Client: The target is a bacterial helix-hairpin-helix DNA-binding motif class 1 domain-containing protein.

Target sequence: MKDEDEAYADAKGRTRWPGNEDLADKLKALGDYLIIGGYDESHAARYNQLAYRISRHPEPVRELHRDKRLREIDGVGDTIADIIGELIESGTCAKWKNWAENTPETVLEMRTIPGLGVKTIRALYREHGIDCLAALREALADGRLDGVKGLGPKTREAIRAAPRSQGAPPPDA

Starting nanobody, numbered sequentially: QVQLVETGGGLVQPGGSLRLSCTASGFAFLVNSLTWYRQAPGKQRELVAVINISRNLTNYTDSVRGRFTISRDNTKNMVYLQMNSLKPEDTAVYYCNVRGYSSWGQGTQVTVSS

Co-folded model of the target and the binder:
Amino acid sequence: MKDEDEAYADAKGRTRWPGNEDLADKLKALGDYLIIGGYDESHAARYNQLAYRISRHPEPVRELHRDKRLREIDGVGDTIADIIGELIESGTCAKWKNWAENTPETVLEMRTIPGLGVKTIRALYREHGIDCLAALREALADGRLDGVKGLGPKTREAIRAAPRSQGAPPPDA
Amino acid sequence: QVQLVETGGGLVQPGGSLRLSCTASGFAFLVNSLTWYRQAPGKQRELVAVINISRNLTNYTDSVRGRFTISRDNTKNMVYLQMNSLKPEDTAVYYCNVRGYSSWGQGTQVTVSS
């Protein structure tokens, strides 16, 4: 396992940084959070594209931040540079805290369900008041999700089977 | 604002088991990768295990693979490290952290001694 500041070569010989990959994952989660909360989908596309570029950036983005060079990354302006810097330094950002006043971050738990797309999660949250994985399971068990689009039989089975804790098998009931 | 409190350390004999716990607050728990590090006396702190929420992936340093299991409980904001088949070489202070965060808690001492 490589520490975040230890470069490695991918299958095509390109230099990769685990710290850049970690930051890219955070930005992708932020984009999904914005979609679920009902913000413009164009923001999610920007964060997804940025996550792709950051994960493959040839230099450690943490060092770009330290050297005040984040704007060298295509698509990074002042606002995004502030978000990236705050995420690197504190694991959160002011914009995230502001959004969390209206949309609980627990909606992101539902991203772990195979076959459950971000737009379906948005509908579950905004139209049915489901804001976490436990609420999703309860609603499914109670029949409250009958007729909800995007919940096919495989997805419903995945919801019932989902573990309570990541990294461990599901606990007994 | 990030607060991380490690517990569960202790003295065990080789071959024994311990479960470390970490209570975490003050950051966006569900979008951050969570880590365990350890630091033996006179050595640099080393990354032991990682759990990533976005892909539900775990990874481990080679010396602990197959013996240690990282997990997280999102309903309790907890991170765990189950340590089995402990060896004297595992003796260290263990720290949990948000991946990339530069401040550390007090850690919890694990001592493996016959």

Consultant: All structures and binding effects discussed here are computed predictions, not measurements.

Client: What does Arg99→Tyr in the binder's CDR3 do?

Consultant: It scores above the starting design and becomes the running best. Arginine hydrogen-bonds to the backbone of target Lys2 and rests against Asp22. Tyrosine keeps both contacts, adds backbone hydrogen bonds at Asp3 and Glu4, and packs against those two and Pro18. A broad ring with a polar tip seems to suit this spot. Binder Arg55 also gains a salt bridge to target Asp25.

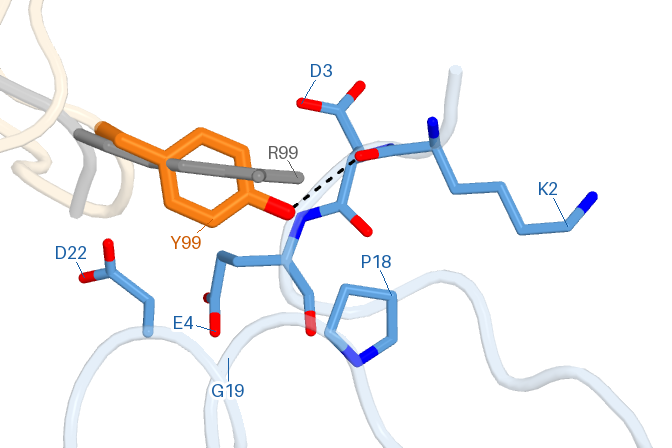
Arg99→Tyr near target Lys2, Asp3, Glu4, Pro18 and Asp22, with the old side chain gray, the new one orange and target residues blue. Here and below, any dashes link polar atoms that lie close in one sampled model; the text follows the consensus of the predictions, so the two can differ.

Client: What about Ser33→Leu + Ile51→Leu, in CDR1 and CDR2?

Consultant: The pair scores far below the running best. The nanobody binds in a different pose: position 33 trades its hydrogen bond to target Asp22 for packing on Leu108 and Glu109, while position 51 loses steady contact with Gln166. Either mutation could be responsible.

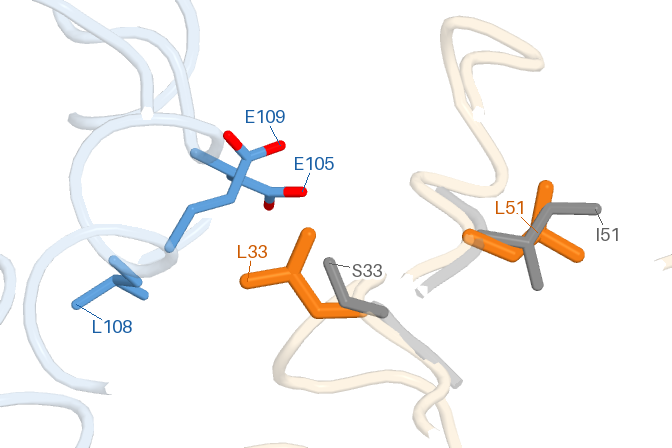
Ser33→Leu + Ile51→Leu, with the old binder laid onto the new pose, near target Glu105, Leu108 and Glu109.

Client: And Phe29→Lys + Val50→Trp, in the same loops?

Consultant: This variant is predicted to diminish binding sharply, and no reliable pose emerges. Previously, Phe29 only grazes target Glu105, and Val50 sits against Met1. Lysine might unsettle CDR1, or tryptophan might be too bulky, but the two effects cannot be separated.

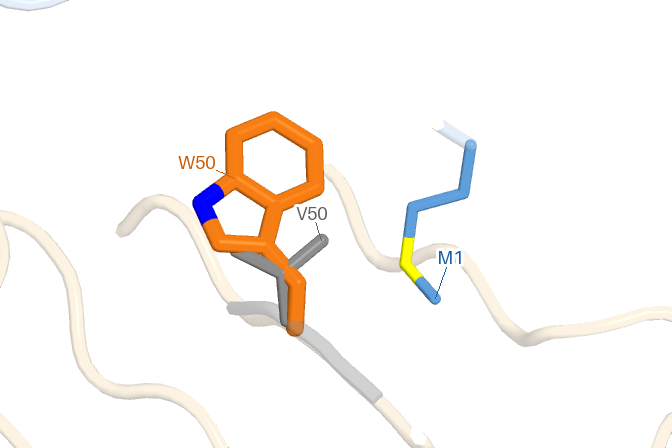
Val50→Trp beside target Met1, with the variant laid onto the earlier pose.

Client: How does Ile53→His + Arg55→Asn fare in CDR2?

Consultant: It scores below the running best. Position 53 moves from target Thr112 and Gln166 to Asp25, while neutral Asn55 gives up arginine's salt bridge to Asp25. Binder Ser33 also loses its hydrogen bond to target Asp22. New contacts with Gln166 apparently fail to compensate.

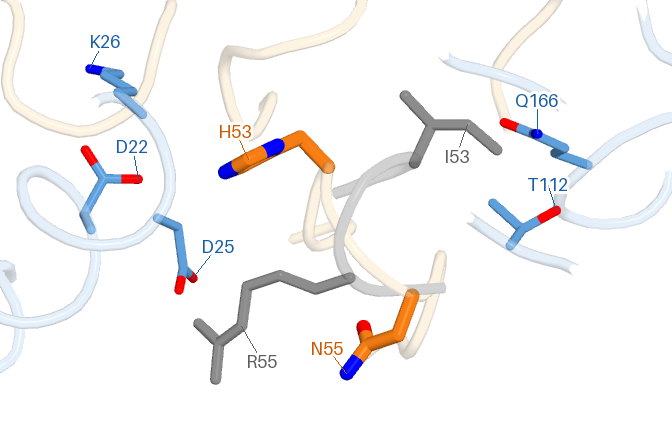
Ile53→His + Arg55→Asn among target Asp22, Asp25, Thr112 and Gln166.

Client: What happens with Val31→Ile in CDR1 + Tyr101→Leu in CDR3?

Consultant: Together they are predicted to boost binding, and both are carried forward. Ile31 meets target Ala29 and Trp96 as valine does, perhaps filling that hydrophobic patch better. Leu101 settles against target Ser90, whereas tyrosine only brushes Glu89. Elsewhere, binder Leu30 gains packing on target Leu108, and binder Asn52 hydrogen-bonds to Asp25. Neither mutation can take sole credit.

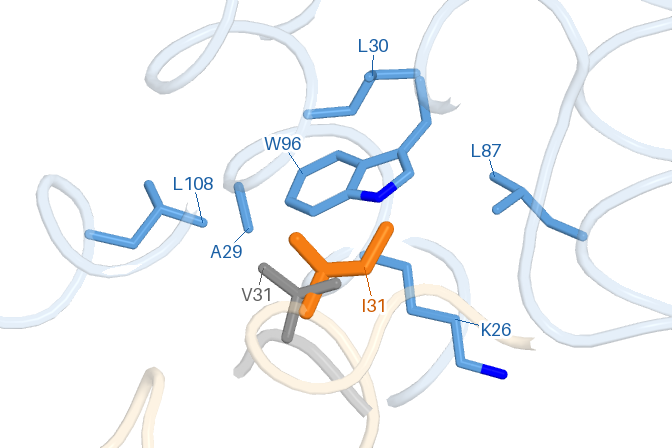
Val31→Ile near target Ala29, Leu30, Leu87 and Trp96.

Client: Does Leu30→Phe in the binder's CDR1 change anything?

Consultant: It scores about level with the running best, so leucine stays. The ring lies against target Glu105 and Thr106 instead of Leu108, apparently exchanging one adequate resting place for another.

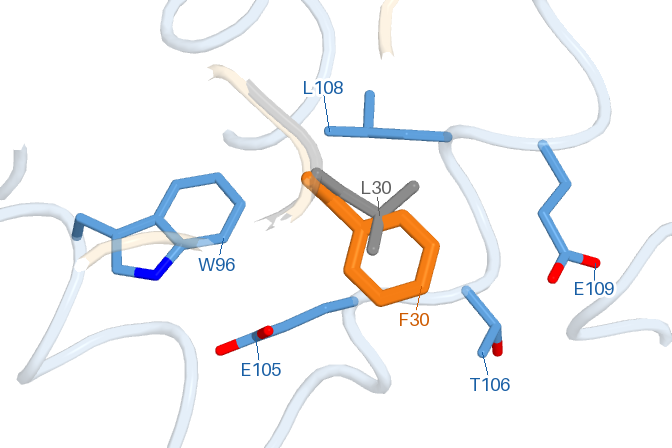
Leu30→Phe near target Glu105, Thr106 and Leu108.

Client: What of Ser54→Pro in CDR2?

Consultant: This scores above the running best and replaces it. Serine scarcely reaches target Asp25, Ala29 and Arg111. Proline packs against the first two, and its backbone accepts a hydrogen bond from Arg111. Its ring restricts the backbone, which may hold the loop in a shape that fits.

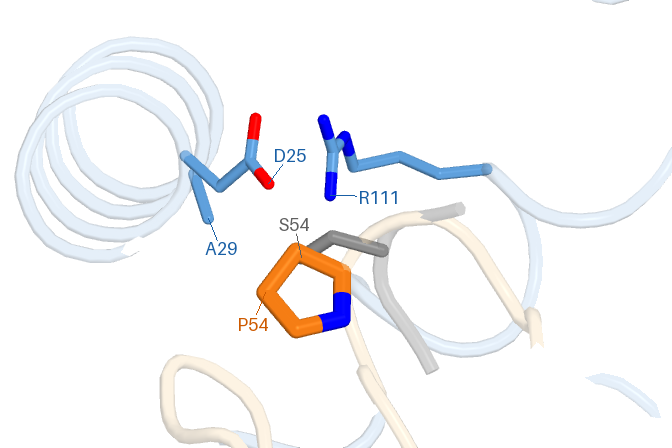
Ser54→Pro beside target Asp25, Ala29 and Arg111.

Client: And Ser33→Ile in CDR1?

Consultant: Predicted binding diminishes greatly. Isoleucine still touches target Asp22 but has no hydroxyl to hydrogen-bond with it, and neighboring binder residues 30 and 32 lose packing. Covering a carboxylate with hydrocarbon is probably costly, which also fits the earlier variant containing Leu33.

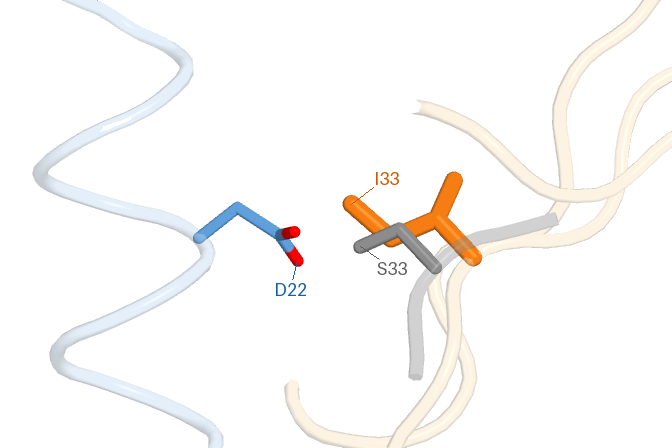
Ser33→Ile beside target Asp22.

Client: How about its neighbor, Asn32→Ser?

Consultant: Predicted binding is essentially unchanged, and asparagine is kept. Asn32 hydrogen-bonds to target Lys26 and the Gly91 backbone, while the shorter serine hardly reaches either. The contacts don't explain why that loss costs so little.

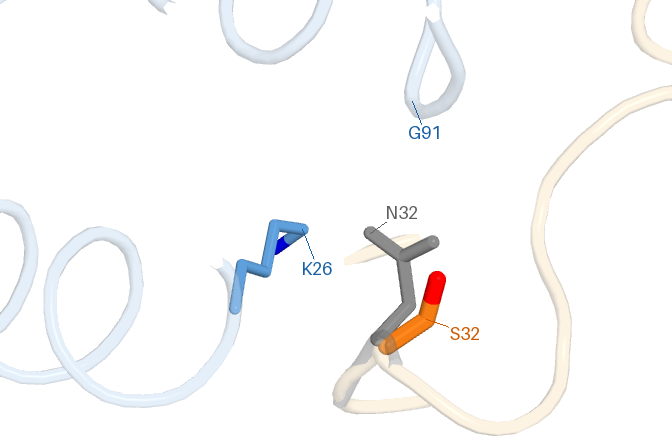
Asn32→Ser near target Lys26 and Gly91.

Client: What does Ala28→Thr in CDR1 + Asn56→Gly in CDR2 give?

Consultant: A variant that scores far below the running best. The pose shifts. Ala28 makes a backbone-to-backbone hydrogen bond with target Gly91 and packs on Thr92 and Trp96, but threonine retains only Trp96. Gly56 loses asparagine's contact with target Thr112, and binder Pro54 pulls away from Ala29. Both loops lose ground, so the blame is unresolved.

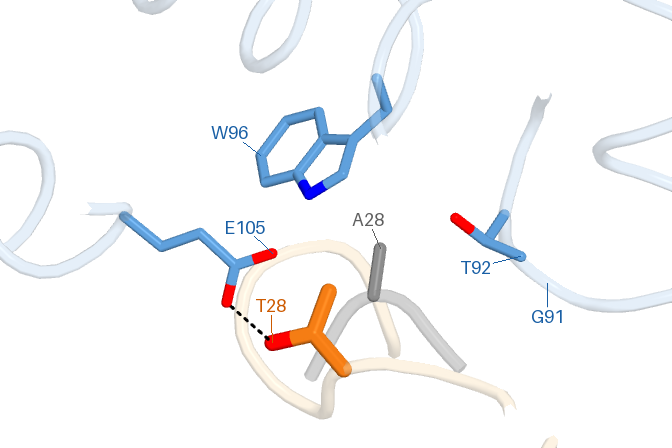
Ala28→Thr near target Gly91, Thr92, Trp96 and Glu105.

Client: And Ala28→Lys alone?

Consultant: It is predicted to diminish binding severely, leaving no dependable pose to inspect. A long, charged side chain may be a poor match for alanine's site against target Thr92 and Trp96.

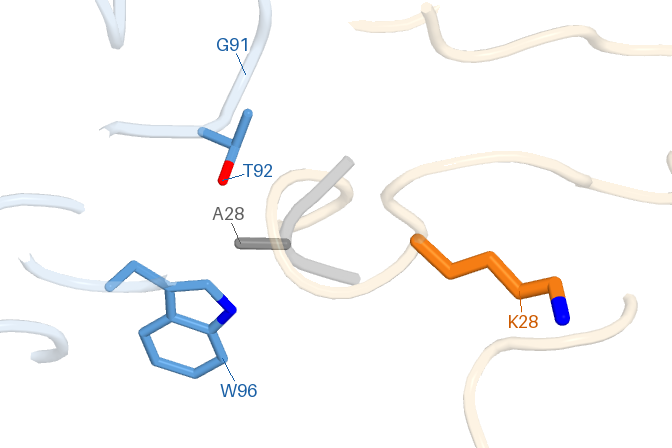
Ala28→Lys near target Gly91, Thr92 and Trp96, with the variant laid onto the earlier pose.

Client: Where does Pro54→Thr land?

Consultant: Below the running best. Threonine touches target Leu108 but gives up proline's packing on Asp25 and Ala29 and the hydrogen bond with Arg111. Serine also lacks these contacts, suggesting that proline's ring and backbone shape are worth more here than a hydroxyl.

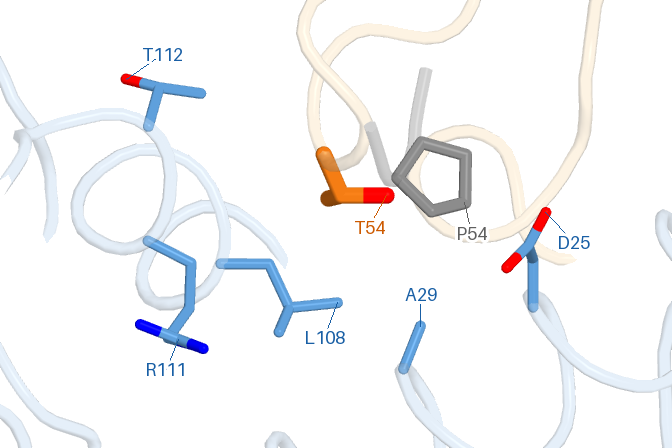
Pro54→Thr among target Asp25, Ala29, Leu108 and Arg111.

Client: What is the prediction for Ala28→Ile?

Consultant: It scores roughly even with the running best, so alanine remains. Isoleucine preserves the backbone bond to target Gly91 and the packing on Thr92 and Trp96, and also reaches Glu105. The binder backbone at 29 and 30 gains hydrogen bonds to Glu105, but Ile31 loses target Trp96. The gains and losses may cancel, and size alone seems not to be the obstacle at 28.

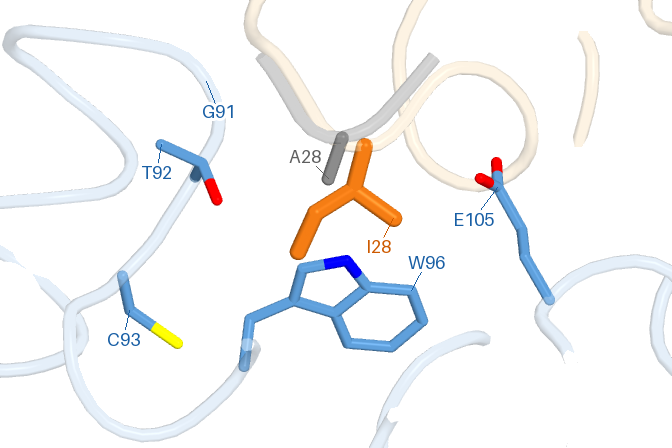
Ala28→Ile near target Gly91, Thr92, Trp96 and Glu105.

Client: And Ile31→Trp?

Consultant: That scores far below the running best. Tryptophan keeps target Trp96 and reaches target Leu30 and Leu87, but leaves Ala29. Binder residues 28, 30 and 54 lose their packing on target Thr92, Leu108 and Ala29, respectively. The large ring probably pushes its neighbors out of place.

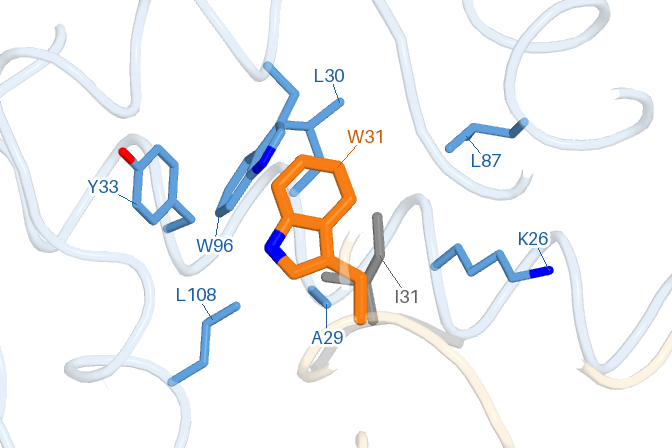
Ile31→Trp among target Ala29, Leu30, Leu87, Trp96 and Leu108.

Client: What about Val50→Ile in CDR2?

Consultant: It makes little predicted difference, and valine stays. Both branched side chains lie against target Met1, and the extra carbon finds no new partner. Binder Leu47 and Leu101 lose contact with target Asp3 and Glu89 at no evident cost.

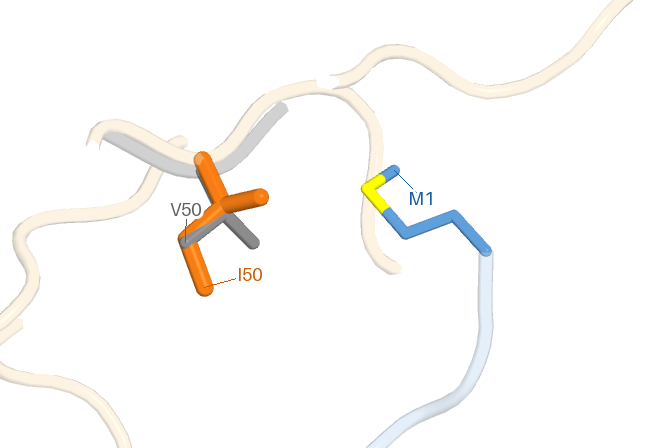
Val50→Ile beside target Met1.

Client: How does Phe27→Tyr in CDR1 + Tyr99→Lys in CDR3 compare?

Consultant: The combination is predicted to diminish binding markedly. Tyr27 packs on target Gly91 as phenylalanine does. Lys99 forms a salt bridge with target Asp22 but forfeits tyrosine's hydrogen bonds to the Lys2 and Glu4 backbone and its packing on Glu4 and Pro18. Binder Ser33 also loses its bond to Asp22. Lysine is the likelier cause, since arginine also trails tyrosine here, though this variant doesn't isolate it.

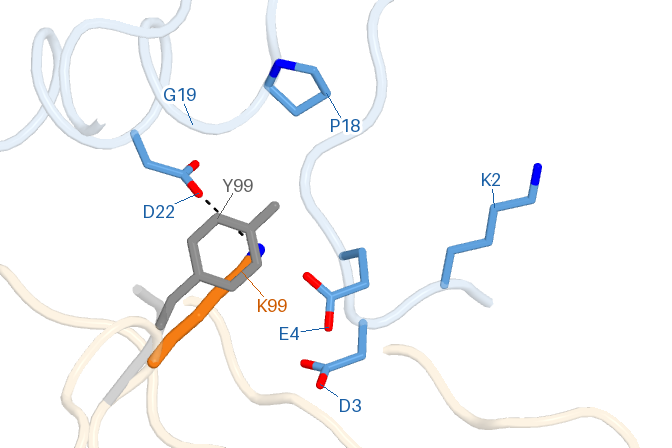
Tyr99→Lys near target Lys2, Glu4, Pro18 and Asp22.

Client: Which design is best overall?

Consultant: The one carrying Val31→Ile + Ser54→Pro + Arg99→Tyr + Tyr101→Leu. It scores far above the starting design, with a confidently predicted interface.

Final sequence: QVQLVETGGGLVQPGGSLRLSCTASGFAFLINSLTWYRQAPGKQRELVAVINIPRNLTNYTDSVRGRFTISRDNTKNMVYLQMNSLKPEDTAVYYCNVYGLSSWGQGTQVTVSS

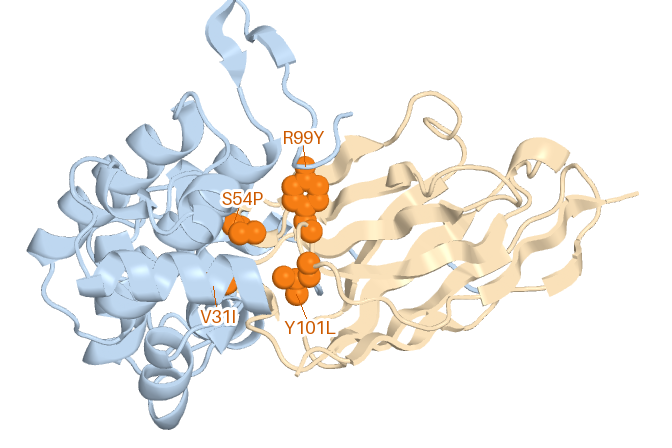
The final complex, with the target pale blue, the binder pale orange and the side chains that differ from the start as orange spheres.

Client: What does this target want from a binder?

Consultant: The predictions favor close-fitting contacts from all three loops. In CDR1, they favor alanine or isoleucine at 28, with the backbone bonded to target Gly91, and a medium-sized hydrophobic side chain at 31 against target Ala29 and Trp96. Position 33 does best with serine, whose hydroxyl pairs with target Asp22.

In CDR2, they favor proline at 54, against target Asp25, Ala29 and Arg111, and keeping Ile53 and Arg55, though those two change only as a pair. In CDR3, they favor tyrosine at 99, spanning the target's N-terminus, Pro18 and Asp22. Leucine at 101 meets target Glu89 and Ser90, with its predicted benefit inseparable from that of Ile31.

There is latitude for phenylalanine at 30, serine at 32 and isoleucine at 50. The predictions argue against lysine at 28, tryptophan at 31, hydrophobic replacements at 33, threonine at 54, and choosing a positive charge at 99 merely because the nearby target surface is acidic.